# Fitting a nanobody to a mixed aromatic and polar site on SBT3.11

A site that sets aromatic strands beside polar loops makes conflicting demands. Its rings and aliphatic groups offer surface to bury, while its amides and exposed backbone need hydrogen-bond partners to replace the water that binding removes. Here that site belongs to the flowering-plant subtilisin-like protease SBT3.11, isoform X4, and the binder is a nanobody. All structures and binding effects below are predicted by computer, and none is measured.

Target sequence, possibly a single domain: MSAQSVDSASASPAVHIVYMEKPRDEEPEAYHLRTLASVLGSEEAAREALVYSYKNAASGFSAKLTPNQVAEVSKQEGVLQVVPSRTYQLHSGSAGLH

Starting nanobody: QVQLQESGGGLVQAGGSLRLSCAASGYTFSILVTGWYRQAPGKEREFVAAIFSDGTTLYADSVKGRFTISRDNAKNTVYLQMNSLKPEDTAVYYCAADAPDDGDKDYWGQGTQVTVSS

A model of the two together, with the target as the first chain:
């Protein structure tokens, strides 16, 4: 087993969308952070990696993850799909916020 | 605030097609994801499909290969093309959105009825 350097350019974190089962008795963001923290090792790391927690249009979150972290997130209970994303949300929308 | 309005529902025979539209209006800067849900009588609302701002799509297993979600950013409209419709697809279809303000506000449409007859 070879360990890959966490600092290599090819292993740099990139945004992924993590689609999850909808929580029954928990706030979506809390559930998403708990799931992410179990992979990243702390709530602080989870909050730094989290980009957005979705609650209406989809159940899941987007987060900055390395390829190894993607593999680990994919194994977590309740995770249905993990797909790579690009960071467009600041530049792709043209509609205003309140 | 964001307002969502569905259209395109109706009565169609099994095997037929419909295209639903979800038009966003009001002051919106960035919708991060738009999704479709449906609710049949006596059942819970269920996820159908979603499209993210980067074009990534997700589908429920029950509709994969039959439904296609797409977006026209110039019109602030998301479409759900529904092909090979089955009576089991009969439901009220709702669109929903998440925006950059972490979803402090629920953005849901009023729903559009789709009825698939055998």
């Amino acid at each position: 087993m070879s360990a890959q350097s966490v600092d290599s350019a090819s292993a740099s974190p990139a945004v992924h969308i993590v689609y999850m089962e909808k929580p029954r008795d928990e706030e979506p963001e809390a559930y998403h952070l708990r799931t992410l923290a179990s992979v990243l090792g702390s709530e602080e790391a989870a909050r730094e990696a989290l980009v957005y927690s979705y609650k209406n249009a989809a159940s899941g979150f987007s987060a900055k993850l390395t390829p190894n972290q993607v593999a680990e997130v994919s194994k977590q209970e309740g995770v249905l799909q993990v797909v790579p994303s690009r960071t467009y949300q600041l530049h792709s929308g043209s509609a205003g916020l309140h | 605030q964001v307002q969502l309005q569905e259209s395109g529902g109706g009565l169609v025979q099994a095997g037929g097609s419909l295209r639903l539209s979800c038009a966003a209006s009001g002051y919106t800067f960035s919708i991060l994801v738009t999704g479709w849900y449906r609710q049949a009588p006596g059942k819970e609302r269920e996820f159908v499909a979603a499209i993210f701002s980067d074009g990534t799509t997700l589908y429920a297993d029950s509709v994969k290969g039959r439904f296609t979600i797409s977006r026209d950013n110039a019109k602030n409209t998301v479409y759900l093309q529904m092909n090979s419709l089955k009576p089991e697809d009969t439901a009220v279809y709702y669109c929903a959105a998440d925006a950059p303000d972490d979803g402090d506000k629920d953005y849901w449409g009023q729903g559009t009825q789709v009825t698939v007859s055998s």

Numbering is sequential along each chain, with no antibody scheme, and residues belong to the nanobody unless marked as the target's. Each mutant is compared with the parent sequence, meaning the best design so far.

## The CDR2 turn and the floor beneath the loops

The first mutant is D54E/D102S. Asp54 in CDR2 hydrogen-bonds to target Ser85 and the backbone of target Arg86, and rests against both and target Tyr88. Asp102 in CDR3 has no lasting contact. The pair is predicted to be tolerated, without gain, so the parent sequence stays. Glu54 keeps the bond to target Ser85 and lies against target Arg86 and Thr87, which suggests room for a longer acid. Ser102 remains unengaged.

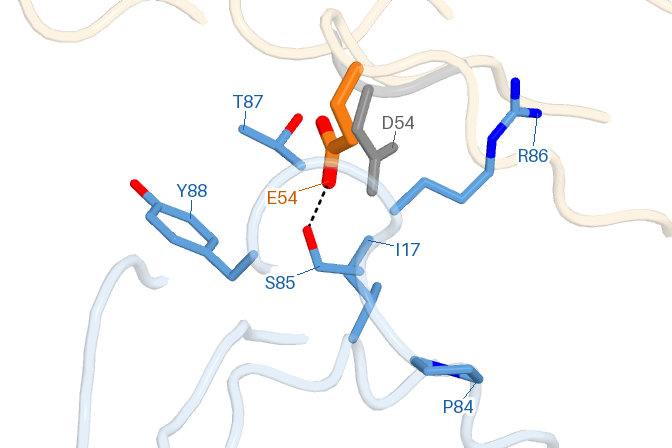
D54E near target Ser85, Arg86 and Thr87, with the old side chain gray, the new one orange and target residues blue. Each close-up shows one of several predicted models, with close polar atoms joined by dashes; the text goes by what most predictions agree on, which may be fewer bonds.

F29S/A96Y changes Phe29, which makes no steady contact from CDR1, and Ala96, which sits against target Asn56 at the base of CDR3. Predicted binding is weaker. Tyr96 meets target Ala57 and Ala58, the nanobody shifts, and the backbone of Ala97 loses its bond to target Asn56. Since Ser29 stays out of contact, the bulky ring is the likelier cause.

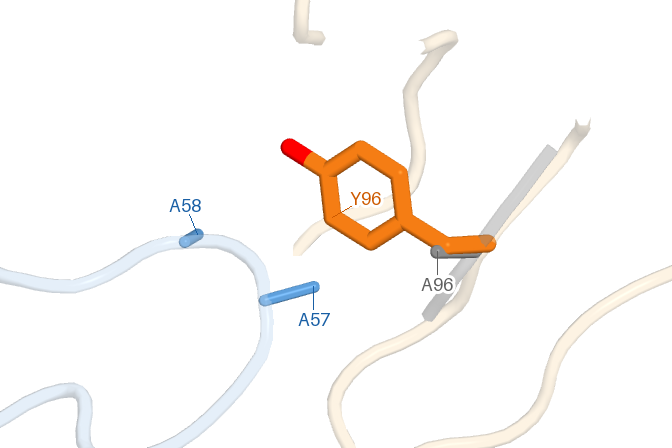
A96Y beside target Ala57 and Ala58, with the old binder laid onto the new pose.

In G35M/D54I, Gly35 starts out just grazing target Ala57, while Asp54 holds target Ser85 and Arg86. This combination is predicted to be severely damaging. No reliable binding arrangement emerges, so new contacts cannot be assigned. Methionine may crowd the interface, and isoleucine has no side-chain group for hydrogen bonding, but the two effects cannot be separated.

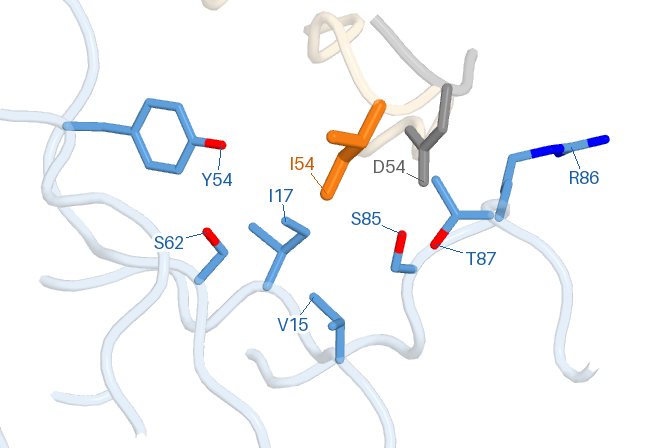
D54I shown with target Ile17, Ser85, Arg86 and Thr87.

## Where CDR1 and CDR3 meet the target

F29D alone replaces the unengaged Phe29 with an acid. Predicted binding is essentially unchanged, and the parent sequence is retained. Asp29 finds no steady partner either, although Asp54 adds a bond to the backbone of target Thr87. Position 29 appears to contribute little directly.

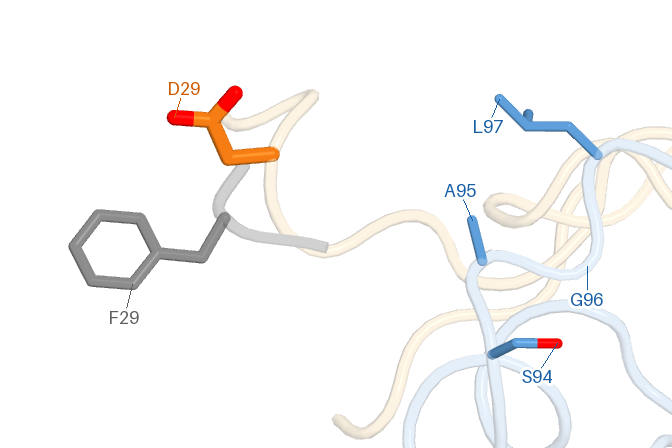
F29D with target Ser94, Ala95, Gly96 and Leu97.

L32V/P100D alters the residues around target Tyr52. Leu32 lies against that ring and target Tyr54, whereas Pro100 only brushes target Tyr52. The mutant is predicted to be advantageous and becomes the parent sequence. Val32 keeps both aromatic contacts, and Asp100 settles against target Tyr52. Asp106 and the backbone of Tyr107 now engage target Asn56, and Leu58 reaches target Gln81, though Ala96 and Asp98 give up some packing. A shorter hydrophobe and release from proline's constraint may let CDR3 seat better, but neither change is tested alone.

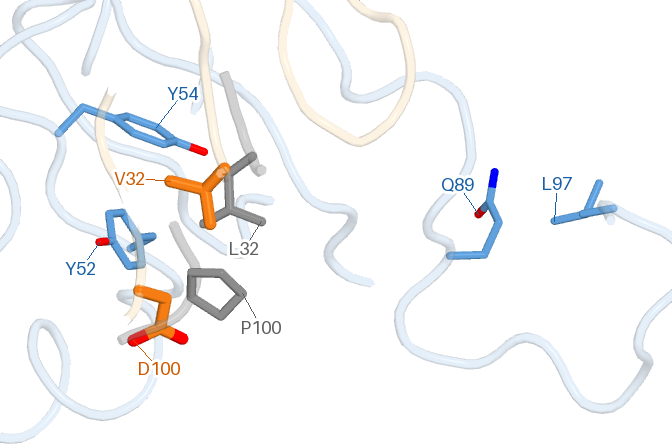
L32V and P100D near target Tyr52 and Tyr54.

Next comes V32T/D106M. Val32 touches target Tyr52 and Tyr54, while Asp106 forms a salt bridge with target Lys55 and contacts target Asn56. Here predicted binding weakens. Thr32 retains only target Tyr52. Met106 lies on target Asn56 and Ala57 but cannot pair with the lysine, and Ala97, Tyr107 and Trp108 lose their hydrogen bonds to target Asn56. Both changes plausibly mismatch their surroundings, putting a hydroxyl by aromatic rings and a hydrophobe by a charge.

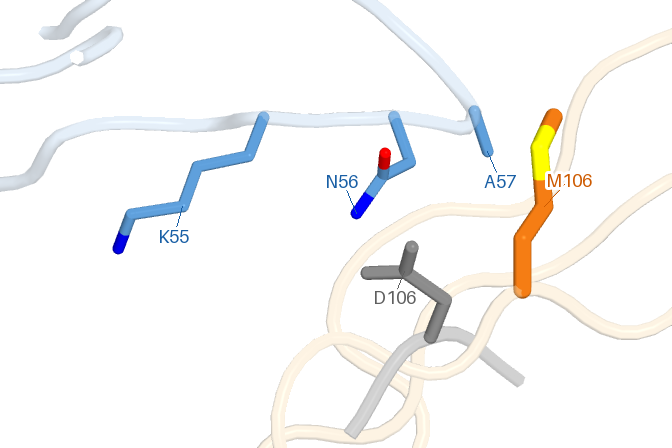
D106M beside target Lys55, Asn56 and Ala57.

## Along CDR2 and across to the target's asparagine loop

Y59L replaces a tyrosine that only skims target Gln81. The change is predicted to be tolerated and is not carried forward. Leu59 has no persistent contact, so the ring probably adds little to the interface.

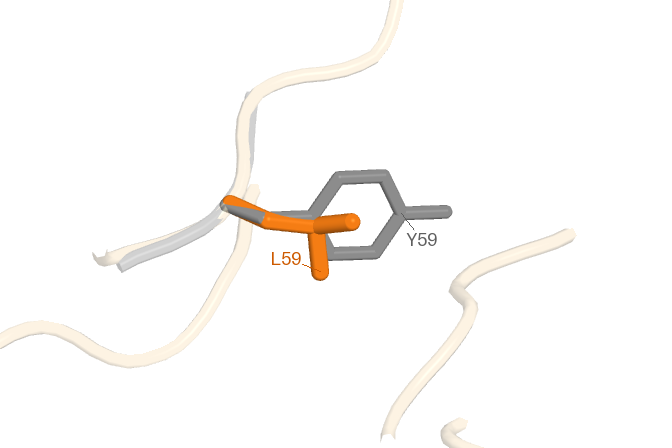
Y59L, with no target residue near enough to be drawn.

T56S/D98Y affects both CDR2 and CDR3. Thr56 rests on target Ile17 and bonds to the backbone of target Arg86. Asp98 contacts target Asn56 and hydrogen-bonds to the backbone of target Lys55, Asn56 and Ala57. The mutant is predicted to be damaging. The nanobody docks differently, with Ser56 bonding to target Gln81 and Tyr98 lying against target Tyr19, Tyr54 and Ala57 while bonding to the backbone of target Ser59. A carboxylate can gather neighboring backbone NH groups in a way tyrosine cannot, so losing that anchor is a likely cause, though Ser56 may contribute.

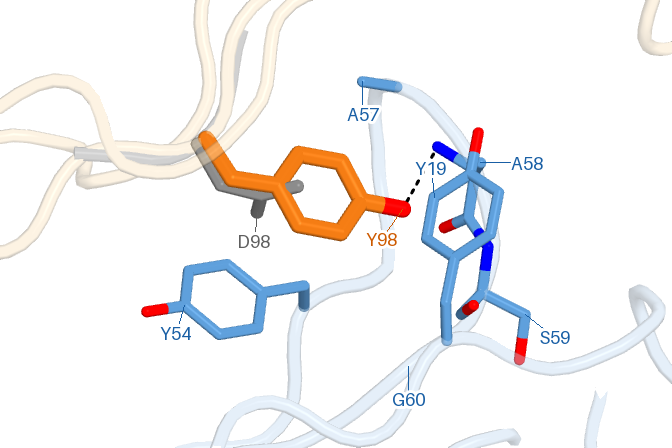
D98Y among target Tyr19, Tyr54, Ala57 and Ser59, with the old binder superimposed on the new pose.

F29D/D54S revisits Phe29, still without a partner, and Asp54, which bonds to target Ser85 and the backbone of target Arg86. Predicted binding is stronger, making this the new parent sequence. Ser54 keeps only the bond to target Ser85, and Asp29 stays free. Because F29D was neutral in an earlier background, serine is the likelier contributor. A small hydroxyl may supply the useful bond at a lower cost in shed water than a carboxylate.

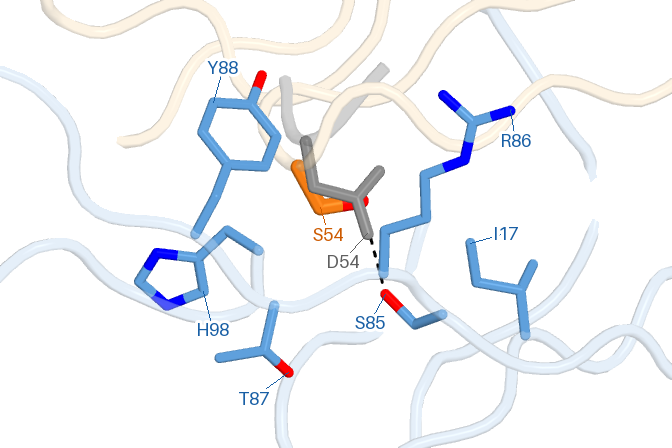
D54S near target Ser85, Arg86 and His98.

## The core over the target's tyrosine and alanines

V33A trims a CDR1 valine that touches target Tyr54 and Ala57. This single change is predicted to be advantageous and joins the parent sequence. Ala33 contacts only target Tyr54, which Asp98 now also lies against, and Leu58 moves from target Gln81 to Val83. Ala96 and Asp106 lose some packing. Removing bulk probably lets the surfaces settle together more comfortably.

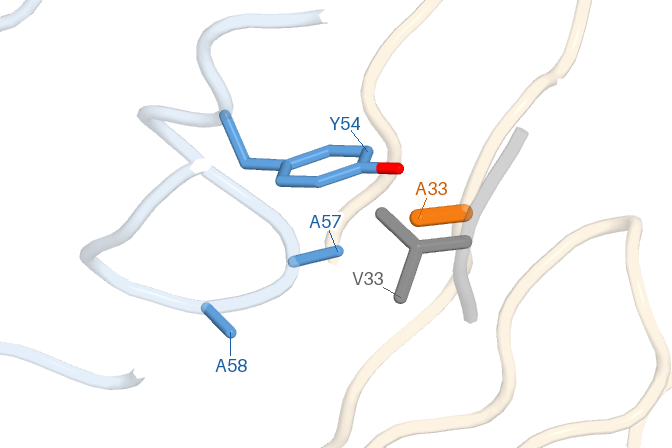
V33A with target Tyr54, Ala57 and Ala58.

With A96E/G103Q, the residues replaced are Ala96, against target Asn56, and Gly103, which now has no stable contact. Predicted binding is weaker than for the parent sequence. Glu96 still touches target Asn56 and Gln103 finds no partner, but Trp108 loses its bond to that asparagine. Val32 and Leu58 also part from target His98 and Val83, respectively. The longer, charged side chain at 96 may disturb a tight pocket, although losing glycine's flexibility could matter too.

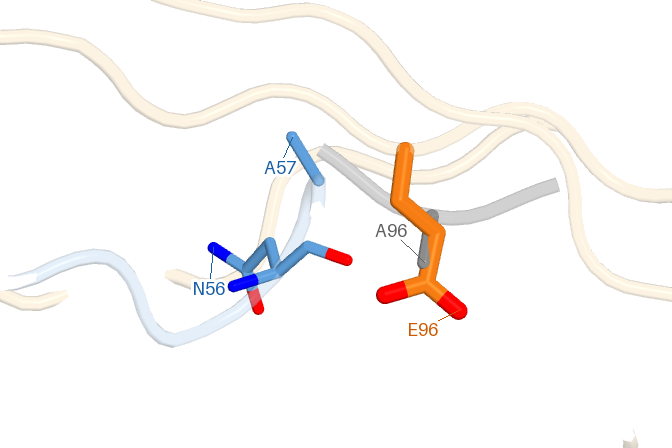
A96E next to target Asn56 and Ala57.

F52Y/G55P changes Phe52, which covers target Ile17 and Tyr54, and Gly55, which is in glancing contact with target Arg86. The pair is predicted to be damaging. Both replacements keep the same contacts, so these do not explain the loss. Proline may strain the CDR2 turn, or the added hydroxyl may be poorly accommodated.

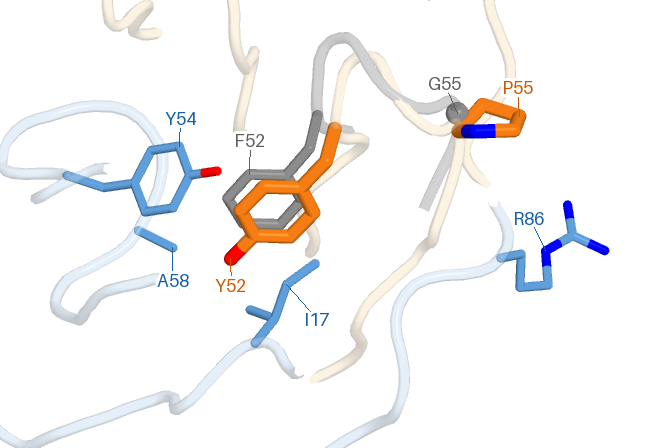
F52Y and G55P with target Ile17, Tyr54 and Arg86.

## The floor and the neighboring CDR2 strand

G35M/S54D replaces Gly35, in marginal contact with target Ala57, and Ser54, bonded to target Ser85. Predicted binding is much weaker. Asp54 regains its bond to the backbone of target Arg86, and Met35 presses on target Ala57 and Ala58. Framework Tyr37 switches its backbone partner from target Asn56 to Ala57, and Phe47 leaves target Ala58. Methionine seems to displace the target loop, while the returning aspartate may add to the cost.

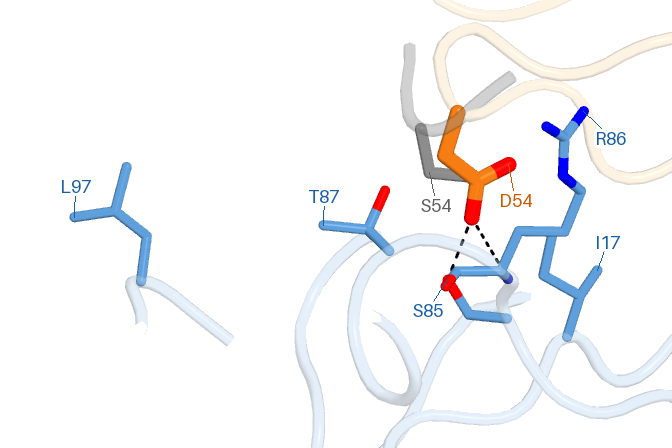
S54D near target Ser85, Arg86 and Thr87.

G35S/A99L puts a smaller side chain at the same glycine beside target Ala57 and replaces Ala99, whose backbone bonds to target Tyr52. It is predicted to be strongly damaging. Ser35 touches target Ala57 and bonds to its backbone, yet Tyr37 makes the same switch and Phe47 again loses target Ala58. Leu99 scarcely reaches target Tyr52, and the backbone bond is gone. Even serine may be too large at 35, though leucine could share the responsibility.

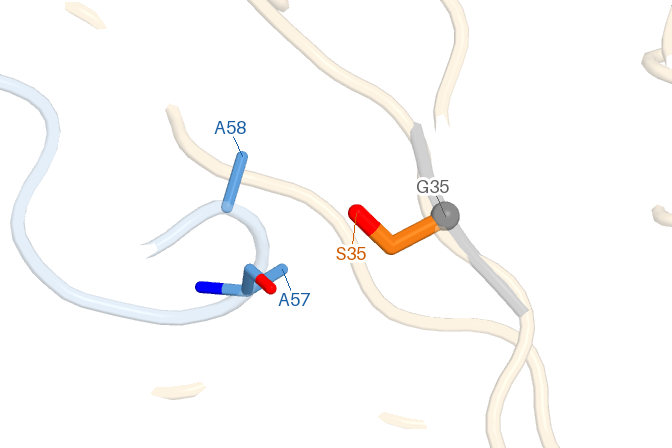
G35S beside target Ala57 and Ala58, with the old binder overlaid on the new pose.

G35W changes only that glycine, with its faint touch on target Ala57. Predicted binding becomes far weaker. Trp35 reaches target Tyr19, Tyr54 and Ala58, but Tyr37 again trades target Asn56 for Ala57, and Ala96 loses target Asn56. The recurring switch suggests that the space above Gly35 is where the target loop needs to sit.

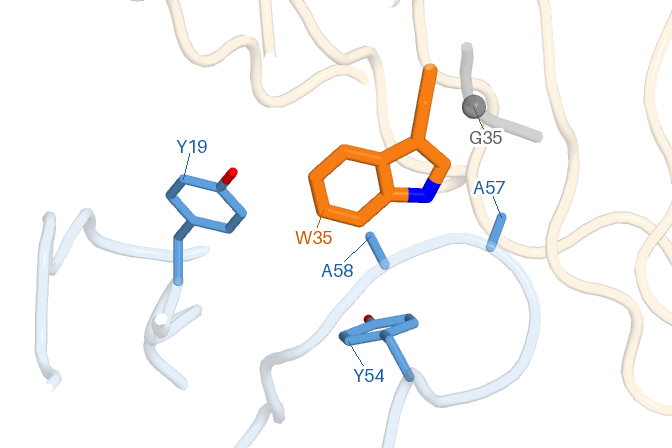
G35W among target Tyr19, Tyr54, Ala57 and Ala58.

In S53Q/A96E, Ser53 initially bonds to the backbone of target His98, and Ala96 touches target Asn56. The changes are predicted to be damaging. Gln53 makes no lasting contact, and Val32 also leaves target His98. Glu96 remains against target Asn56, but Trp108 again loses its bond there. Seeing that loss in both glutamate mutants points toward position 96, without clearing Gln53.

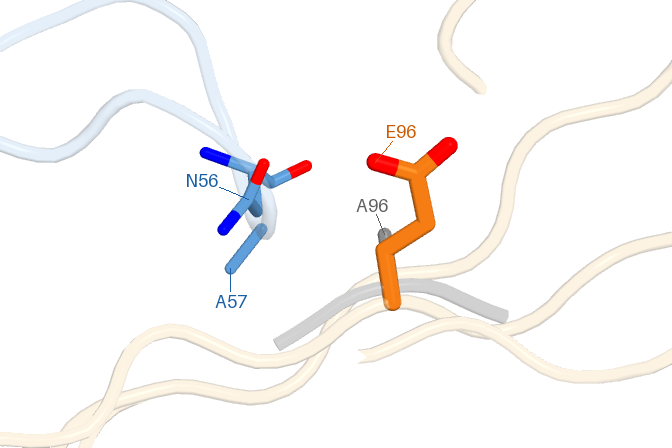
A96E alongside target Asn56 and Ala57.

A33V/S54D restores the starting residues in place of Ala33, on target Tyr54, and Ser54, bonded to target Ser85. The result is much weaker predicted binding. Val33 recovers target Ala57 and Asp54 the backbone of target Arg86, while Val32, Phe47 and Ala96 lose target His98, Ala58 and Asn56, respectively. This supports the inference that the smaller residues allow a better overall fit, despite making fewer contacts themselves.

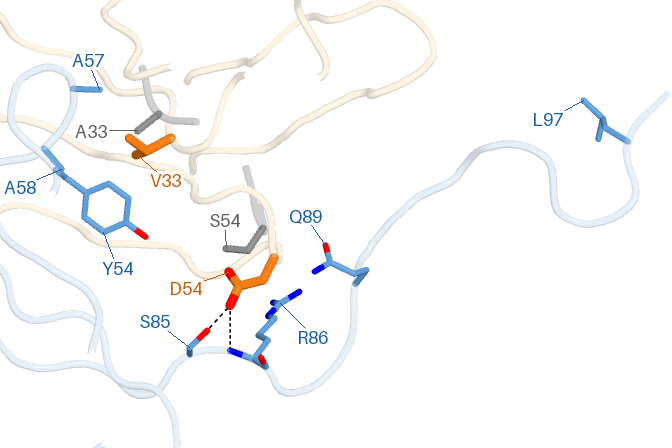
A33V and S54D with target Tyr54, Ala57, Ser85 and Arg86.

F52L/D104V replaces Phe52, over target Ile17 and Tyr54, and Asp104, whose backbone bonds to target Lys55. This mutant is predicted to be highly damaging. Both new residues preserve those contacts, while Leu58 loses target Val83 and Asp98 gains target Lys55, which hardly accounts for so large a drop. Leucine may cover the patch less well than a flat ring, and valine removes a negative charge near the lysine.

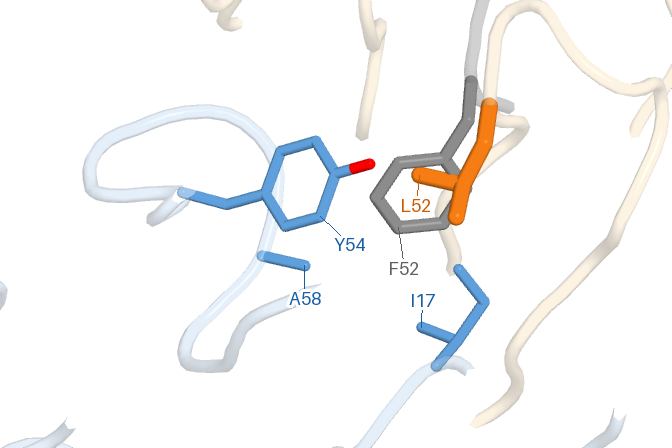
F52L with target Ile17, Tyr54 and Ala58.

## What this target wants from a binder

The best design carries F29D/L32V/V33A/D54S/P100D. Its predicted binding is far stronger than that of the starting nanobody, and its interface is modelled with confidence.

Final nanobody: QVQLQESGGGLVQAGGSLRLSCAASGYTDSIVATGWYRQAPGKEREFVAAIFSSGTTLYADSVKGRFTISRDNAKNTVYLQMNSLKPEDTAVYYCAADADDDGDKDYWGQGTQVTVSS

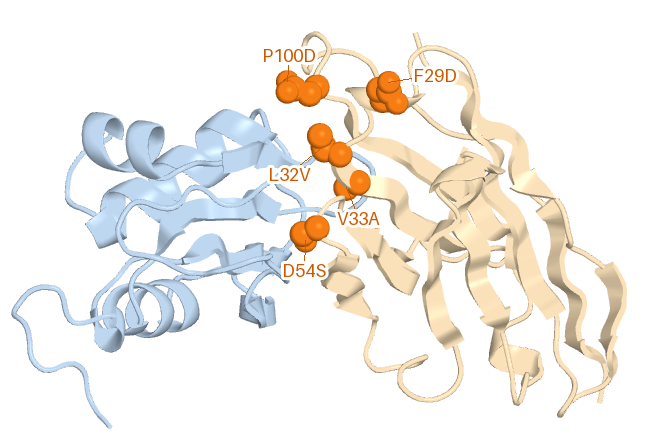
The whole final complex, with the target pale blue, the binder pale orange and side chains that differ from the start as orange spheres.

The predictions favor a polar cradle for target Lys55, Asn56 and Ala57. Asp98 binds their backbone, Asp106 pairs with the lysine, and Tyr37, Trp108 and the backbone of Ala97 hydrogen-bond to the asparagine residue. Room for this loop appears to depend on glycine at 35 and alanine at 33 and 96.

On the strands, they favor hydrophobic cover: Val32 on target Tyr52 and Tyr54, Phe52 on target Ile17 and Tyr54, and Phe47 and Leu58 on target Tyr19. Ala99 and Asp100 meet target Tyr52 from CDR3. At the edge, the small hydroxyl residues Ser53, Ser54 and Thr56 suit target His98, Ser85 and Arg86, while positions 29, 59 and 102 appear permissive.

The predictions argue against adding bulk at 33, 35 or 96. With less certainty, because those changes come in pairs, they also discourage replacing Phe52, putting proline at 55, or removing the acids at 98, 104 and 106. Extra contacts are not favored when they push the target's asparagine loop out of place.